The target is a polyketide cyclase from unclassified Gammaproteobacteria.

Target sequence: MREFFHHTLIIEKPIQDCFNYIAHTFENAPAWMEGCKNITVRLGFERFGMWEGKTYDRTFALPFHIGSSTKPDVILTVEEDNPYKFETKKRFVVTMKFPGVDPIFDYRFTAISAHQTEFDYSISTKHQGPVTQYFMVPLMLSVINGRLSRSHPYLKTLIEEKPSPIAIIPTR

Starting minibinder sequence: NELRRRLEELAEELQRRLREALARRERREAAGSSGSSSEAEEEYLDMLIMFLAVLEEILNNPSRFSDEFKRFVIAPVRAFLASN

Backbone model:
């Protein structure tokens, strides 16, 4: 496993707010992830919950407006014991297939305080091919990283602008 | 500029090939006979998309890439086109 890129953001929200937005509502990534048109839970999979092997179908724009294509995203690891209990660390690892590369996205969350989260985002791959494939992997990963680097400030803003959940008081 | 023109020419040829490959895949899926997989055809399609994604990023963000890097990308694309 080789890590190619690593980013760190401080998000001014509790760890659970960040983890819910990025991991639990992974289907909402088109709202912030450049080039992503749609993410849906693969037909036949339970829609709620996160578990190792849960598969999504991600639709992405093809270059030069030629059209779109779909590839799978698969959860590799979830580190959250109880979403209703305070935990100082959470982790969501997903492999997102792209043409020519199979990157692994490792999303790590650390509570700095009750109101601040350190979000660590890394891109890695298991595959080391021939020299030619090796050159193409870094090139494609650089494109992916460039798109995400443009998306990160927006993602942070979206999370920070969401209000904390408010209990709805029943009315008669 | 000459370097941008060369990149655009490569991108146009790759686009033509991608459209043809997508049309071939559509015909295979419509026929319902994708059992003896064209795994090589899917790899070819992925390579086309990958090269086009790199070229699109360079052409849309030219100041982020040096002329040396742009020339570096031309050779692998040309070798790929010559082999296929």
């Amino acid at each position: 496993m080789r890590e190619f890129f690593h980013h760190t953001l401080i998000i001014e929200k509790p760890i659970q707010d960040c983890f819910n937005y990025i991991a639990h509502t992974f289907e909402n990534a088109p709202a912030w992830m450049e080039g992503c048109k749609n993410i849906t839970v693969r037909l036949g999979f339970e829609r709620f919950g996160m578990w190792e092997g849960k598969t999504y179908d991600r639709t992405f724009a093809l270059p030069f407006h030629i059209g779109s294509s779909t590839k799978p995203d698969v959860i590799l690891t979830v580190e959250e014991d109880n979403p209703y209990k305070f935990e100082t660390k959470k982790r969501f690892v997903v492999t997102m297939k792209f043409p020519g590369v199979d990157p692994i996205f490792d999303y790590r969350f650390t509570a700095i305080s009750a109101h601040q989260t350190e979000f660590d985002y890394s891109i890695s791959t298991k595959h080391q091919g021939p020299v030619t494939q090796y050159f193409m992997v870094p090139l494609m990963l650089s494109v992916i990283n460039g798109r995400l680097s443009r998306s990160h400030p927006y993602l942070k803003t979206l999370i920070e602008e969401k209000p904390s959940p408010i209990a709805i008081i029943p009315t008669r | 500029n000459e370097l941008r023109r060369r990149l655009e020419e490569l991108a146009e040829e790759l686009q033509r090939r991608l459209r043809e490959a997508l049309a071939r895949r559509e015909r295979r899926e419509a026929a319902g006979s994708s059992g003896s997989s064209s795994e090589a055809e899917e790899e070819y399609l992925d390579m086309l998309i990958m090269f086009l994604a790199v070229l699109e990023e360079i052409l849309n963000n030219p100041s982020r890439f040096s002329d040396e890097f742009k020339r570096f990308v031309i050779a692998p694309v040309r070798a790929f086109l010559a082999s296929n």

Every structure and binding outcome here is a computed prediction, and nothing has been measured.

## Mutant 1: position 56

What does methionine in place of Glu56, on the binder's second helix, do?

Prediction: A large loss. Glutamate touches the target's Pro63 and Phe64, hydrogen-bonds to the Phe64 backbone and forms a salt bridge with Arg147. Methionine keeps only the nonpolar contact with Phe64, which suggests the polar links matter.

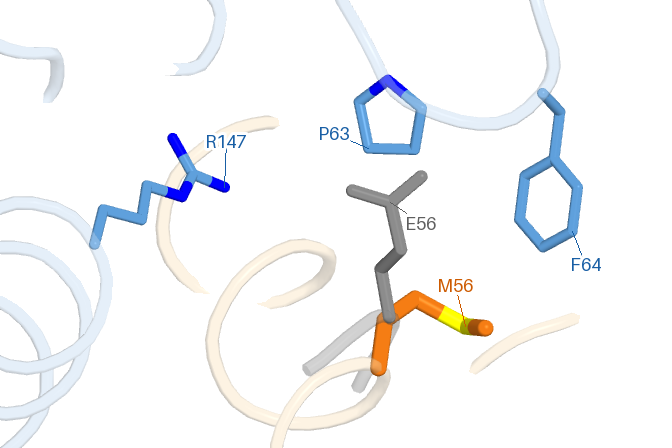
Methionine in place of Glu56 near Pro63, Phe64 and Arg147, with the old side chain gray, the new one orange and target residues blue. These views use one predicted model apiece and draw its polar contacts as dashes; the discussion ignores those that don't recur across predictions.

## Mutant 2: position 11

How does tryptophan in place of Ala11, on the first helix, fare?

Prediction: It ranks far lower. Both side chains meet the target's Phe64, but the binder's Leu59 now loses touch with that ring. The bulky tryptophan may crowd a snug site.

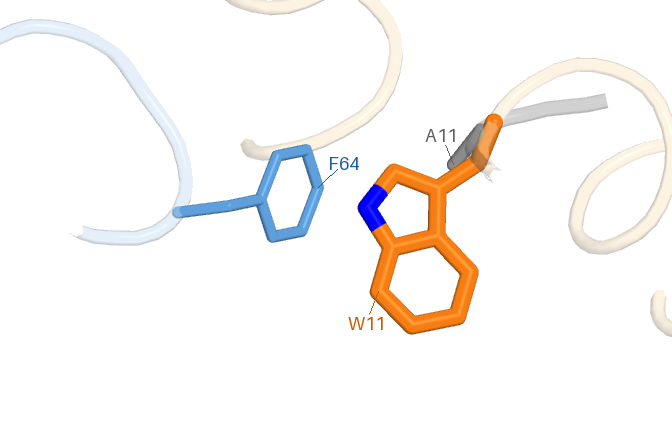
Tryptophan in place of Ala11, beside the target's Phe64.

## Mutant 3: positions 49, 56 and 57

What if the second helix takes tryptophan in place of Ile49, valine in place of Glu56 and tryptophan in place of Glu57?

Prediction: The mutant falls far below the baseline and cannot be placed reliably on the target. In the baseline, Ile49 rests against the target's Leu62, Pro63 and Pro99, while the glutamates pair with Arg147 and Arg150. Added bulk and lost charge are both plausible causes.

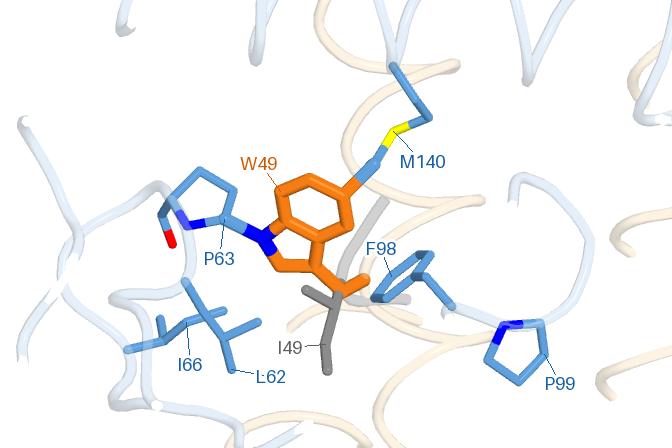
Tryptophan in place of Ile49, with target residues including Leu62, Pro63 and Pro99.

## Mutant 4: positions 50, 51 and 61

What comes of leucine in place of Met50, leucine in place of Phe51 and histidine in place of Asn61?

Prediction: A gain, making this the new baseline. On the second helix, Leu50 keeps methionine's contact with the target's Met140 and trades Gly100 and Met136 for Phe98. Leu51 meets Met136, as phenylalanine does. In the following loop, His61 lies against the target's Arg150, which asparagine only grazes. A closer fit may explain the gain, though no single change can claim it.

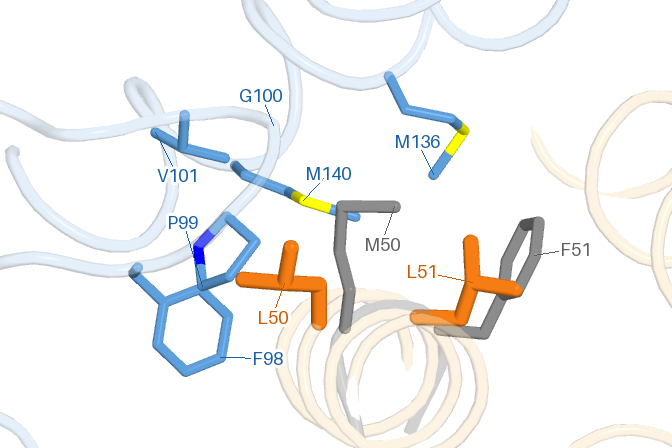
Leucine in place of both Met50 and Phe51, near the target's Phe98, Met136 and Met140.

## Mutant 5: positions 15, 50 and 53

How about arginine in place of Gln15, isoleucine in place of Leu50 and lysine in place of Ala53?

Prediction: This ranks far lower, with no dependable binding arrangement. Baseline Gln15, on the first helix, touches the target's Phe64 and Ile66, and Leu50 meets Phe98 and Met140. Ala53 just brushes the target's Pro63, Val143 and Arg147, where a long, positive lysine might be unwelcome, but any of the changes could be responsible.

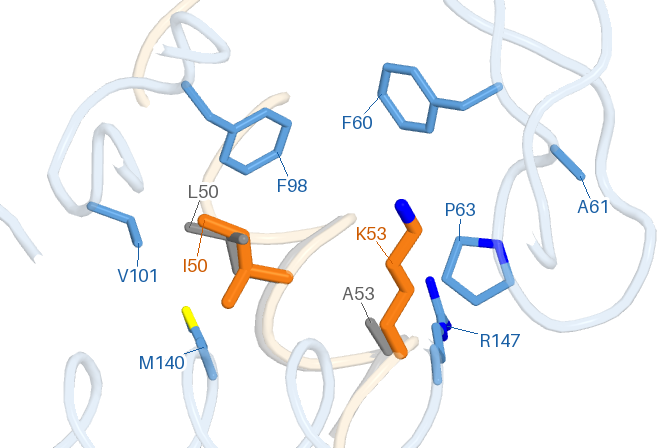
Isoleucine in place of Leu50 and lysine in place of Ala53, overlaid on the baseline's pose near the target's Pro63, Phe98, Met140 and Arg147.

## Mutant 6: positions 47, 49 and 51

What happens with glutamine in place of Met47, leucine in place of Ile49 and methionine in place of Leu51, all on the second helix?

Prediction: A loss. Polar Gln47 gives up methionine's contact with the target's Met136 and only skims Thr132 and Gln133. Leu49 adds the target's Pro63 and Pro99 to Leu62, Met51 stays against Met136, and the binder's Arg19 loses Ile66. The forfeited nonpolar contacts may outweigh the new ones.

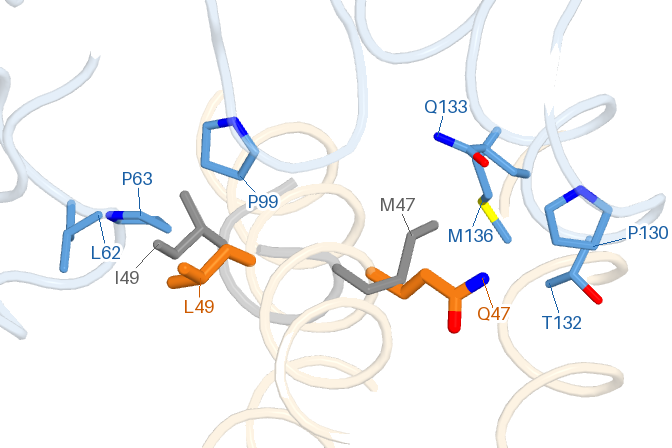
Leucine in place of Ile49 and glutamine in place of Met47, near the target's Leu62, Pro99 and Met136.

## Mutant 7: position 68

Does aspartate in place of Glu68, on the third helix, matter?

Prediction: The ranking holds about level. Neither acid makes lasting contact with the target, so shortening this side chain probably disturbs little.

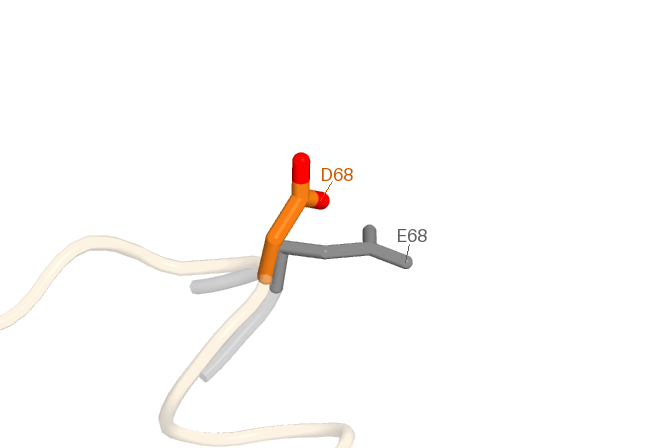
Aspartate in place of Glu68, with no target residue near enough to show.

## Mutant 8: position 49

Where does valine in place of Ile49 rank?

Prediction: About even with the baseline, which stays. Valine keeps the target's Leu62 and also touches Pro63. A slightly smaller branched hydrophobe seems to serve equally well.

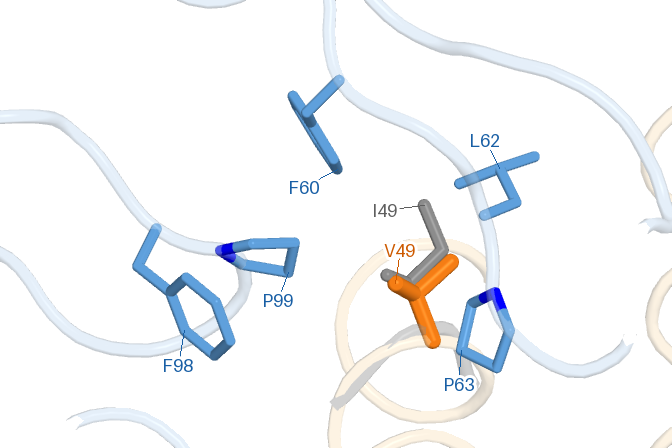
Valine in place of Ile49, near the target's Leu62 and Pro63.

## Mutant 9: positions 15, 49 and 57

What follows from glutamate in place of Gln15, valine in place of Ile49 and arginine in place of Glu57?

Prediction: A large loss. Arg57 still touches the target's Val143, but replaces a salt bridge to Arg150 with a like-charge encounter, and the binder's His61 parts from Arg150. Glu15 keeps the target's Ile66 but loses Phe64. Valine, still against Leu62, is neutral alone, so suspicion falls on the charge changes.

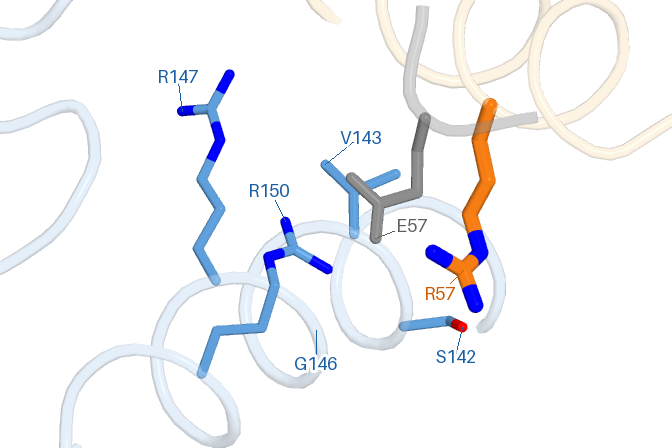
Arginine in place of Glu57, near the target's Val143, Arg147 and Arg150.

## Mutant 10: position 72

What is the effect of valine in place of Phe72, on the third helix?

Prediction: Essentially no change. The ring only grazes the target's Leu139 and valine makes no regular contact, so there is apparently little to lose in this baseline.

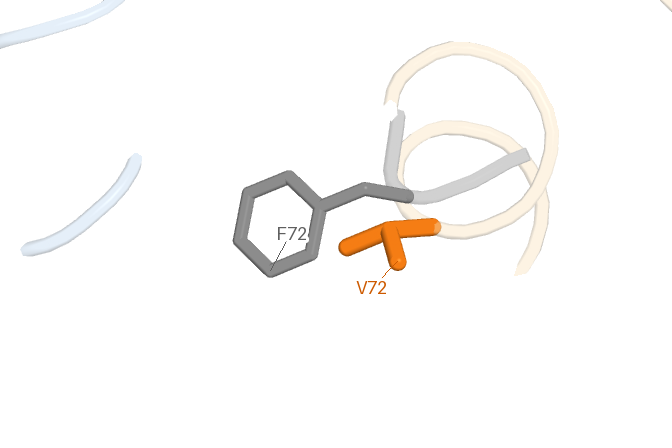
Valine in place of Phe72, with no target residue within drawing range.

## Mutant 11: position 76

And phenylalanine in place of Pro76, further along that helix?

Prediction: It ranks higher and becomes the baseline. Proline has no consistent target contact, whereas the ring settles against the target's Phe135 and Leu139, plausibly covering more nonpolar surface. Removing proline may also steady the helix. Elsewhere, the binder's Arg25 gains a hydrogen bond to the target's Ser69.

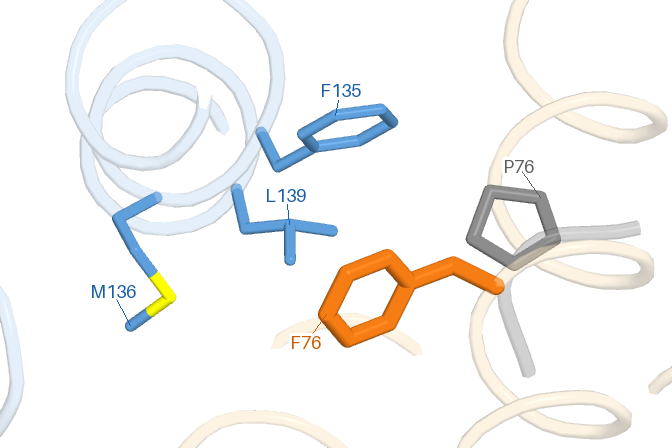
Phenylalanine in place of Pro76, beside the target's Phe135, Met136 and Leu139.

## Mutant 12: positions 11, 47 and 69

How does the binder do with histidine in place of Ala11, lysine in place of Met47 and alanine in place of Phe69?

Prediction: It ranks far lower. Lys47 abandons methionine's contacts with the target's Pro99 and Met136, and Ala69, on the third helix, no longer reaches Ser142. His11 still meets the target's Phe64 but, like tryptophan, may crowd it. The shares of the loss cannot be separated.

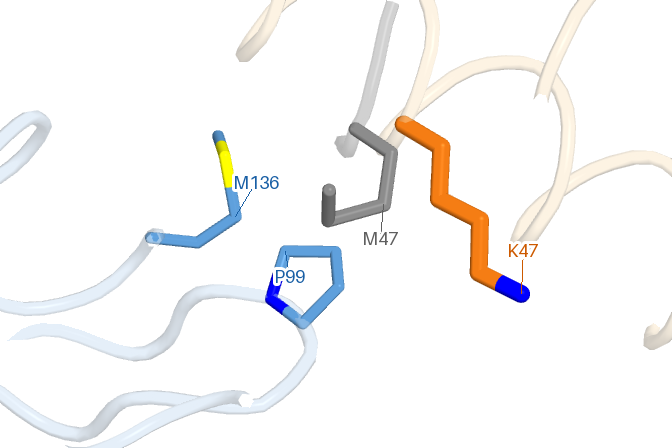
Lysine in place of Met47, near the target's Pro99 and Met136.

## Mutant 13: positions 25, 56 and 65

What about lysine in place of Arg25, lysine in place of Glu56 and leucine in place of Phe65?

Prediction: The loss is large. Lys25, on the first helix, drops the hydrogen bond to the target's Ser69, while Leu65, in the loop, retains Ser142. Lys56 still touches the target's Pro63 and Phe64 but, like methionine, cannot accept the backbone hydrogen bond, making it a likely contributor.

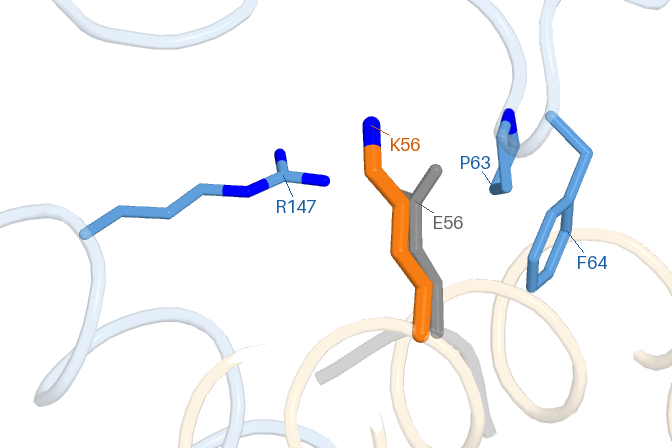
Lysine in place of Glu56, near the target's Pro63, Phe64 and Arg147.

## Mutant 14: position 64

What does asparagine in place of Arg64, in the binder's loop, bring?

Prediction: No clear difference, so the baseline stands. Asparagine removes a positive charge near the target's Arg150 but forms no stable contact. The bond from the binder's Arg25 to the target's Ser69 also disappears, so either the effects cancel or neither matters much.

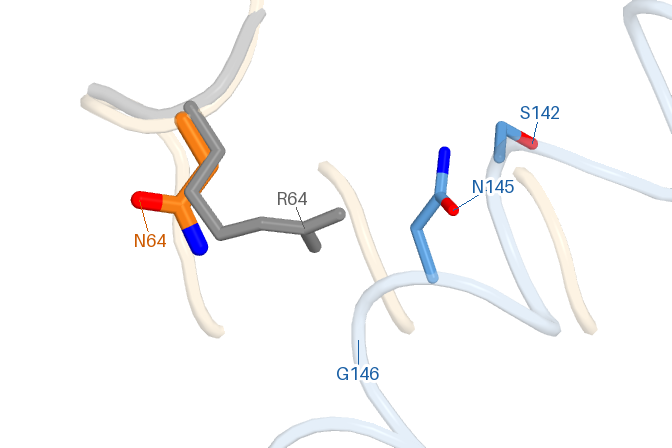
Asparagine in place of Arg64, near the target's Ser142, Asn145 and Gly146.

## Mutant 15: positions 50, 57 and 69

What results from lysine in place of Leu50, lysine in place of Glu57 and tyrosine in place of Phe69?

Prediction: The mutant ranks far lower and sits differently on the target. Lys50 hydrogen-bonds to the target's Pro99 backbone but carries a charge in among Phe98, Val101, Met136 and Met140. Lys57 swaps the Arg150 salt bridge for a hydrogen bond to Ser142, and Tyr69 moves from Ser142 to Leu139. The new bonds probably cannot repay the poorly matched charges.

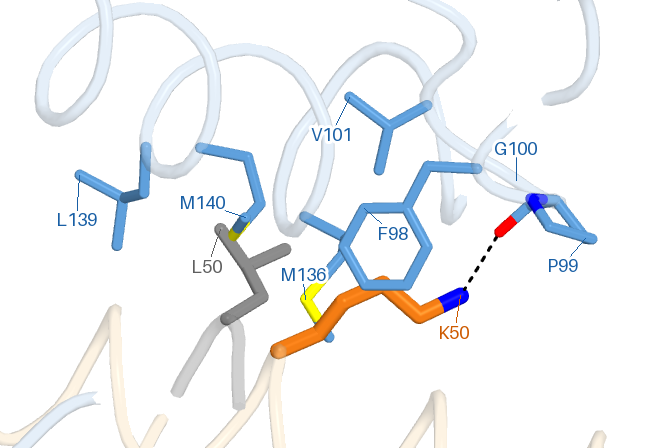
Lysine in place of Leu50, among target residues including Phe98, Pro99, Met136 and Met140.

## What this target wants

The best design is mutant 11, carrying Leu50, Leu51, His61 and Phe76. It ranks far higher than the start, with a confidently predicted interface.

Final sequence: NELRRRLEELAEELQRRLREALARRERREAAGSSGSSSEAEEEYLDMLILLLAVLEEILNHPSRFSDEFKRFVIAFVRAFLASN

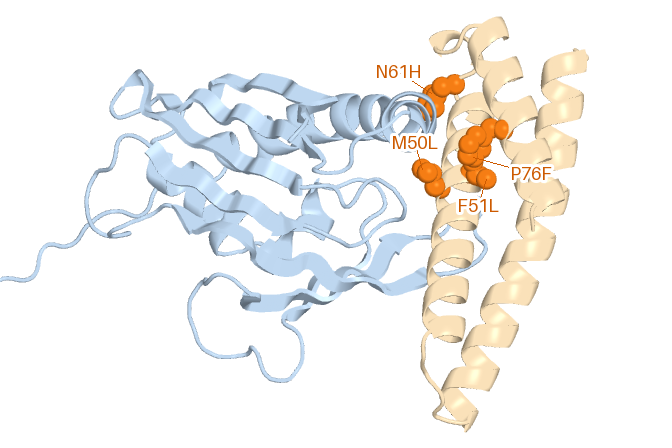
The final complex, with the target pale blue, the binder pale orange and side chains that differ from the start as orange spheres.

The predictions favor nonpolar side chains at binder positions 47, 49, 50 and 51, facing the target's Leu62, Phe98, Pro99, Met136, Leu139 and Met140. They also favor phenylalanine at 76 against Phe135 and Leu139, and small alanine at 11 beside Phe64.

Among polar contacts, they favor binder Glu56 for the target's Phe64 backbone, with Glu57 and His61 for Arg150, although the evidence at 57 and 61 comes only from combined changes. Binder positions 64 and 68 look tolerant.

The predictions argue against bulk at binder position 11 and against giving up Glu56. Less certainly, they disfavor polar or charged residues at 47 and 50, and positive charges facing the target's Arg147 and Arg150.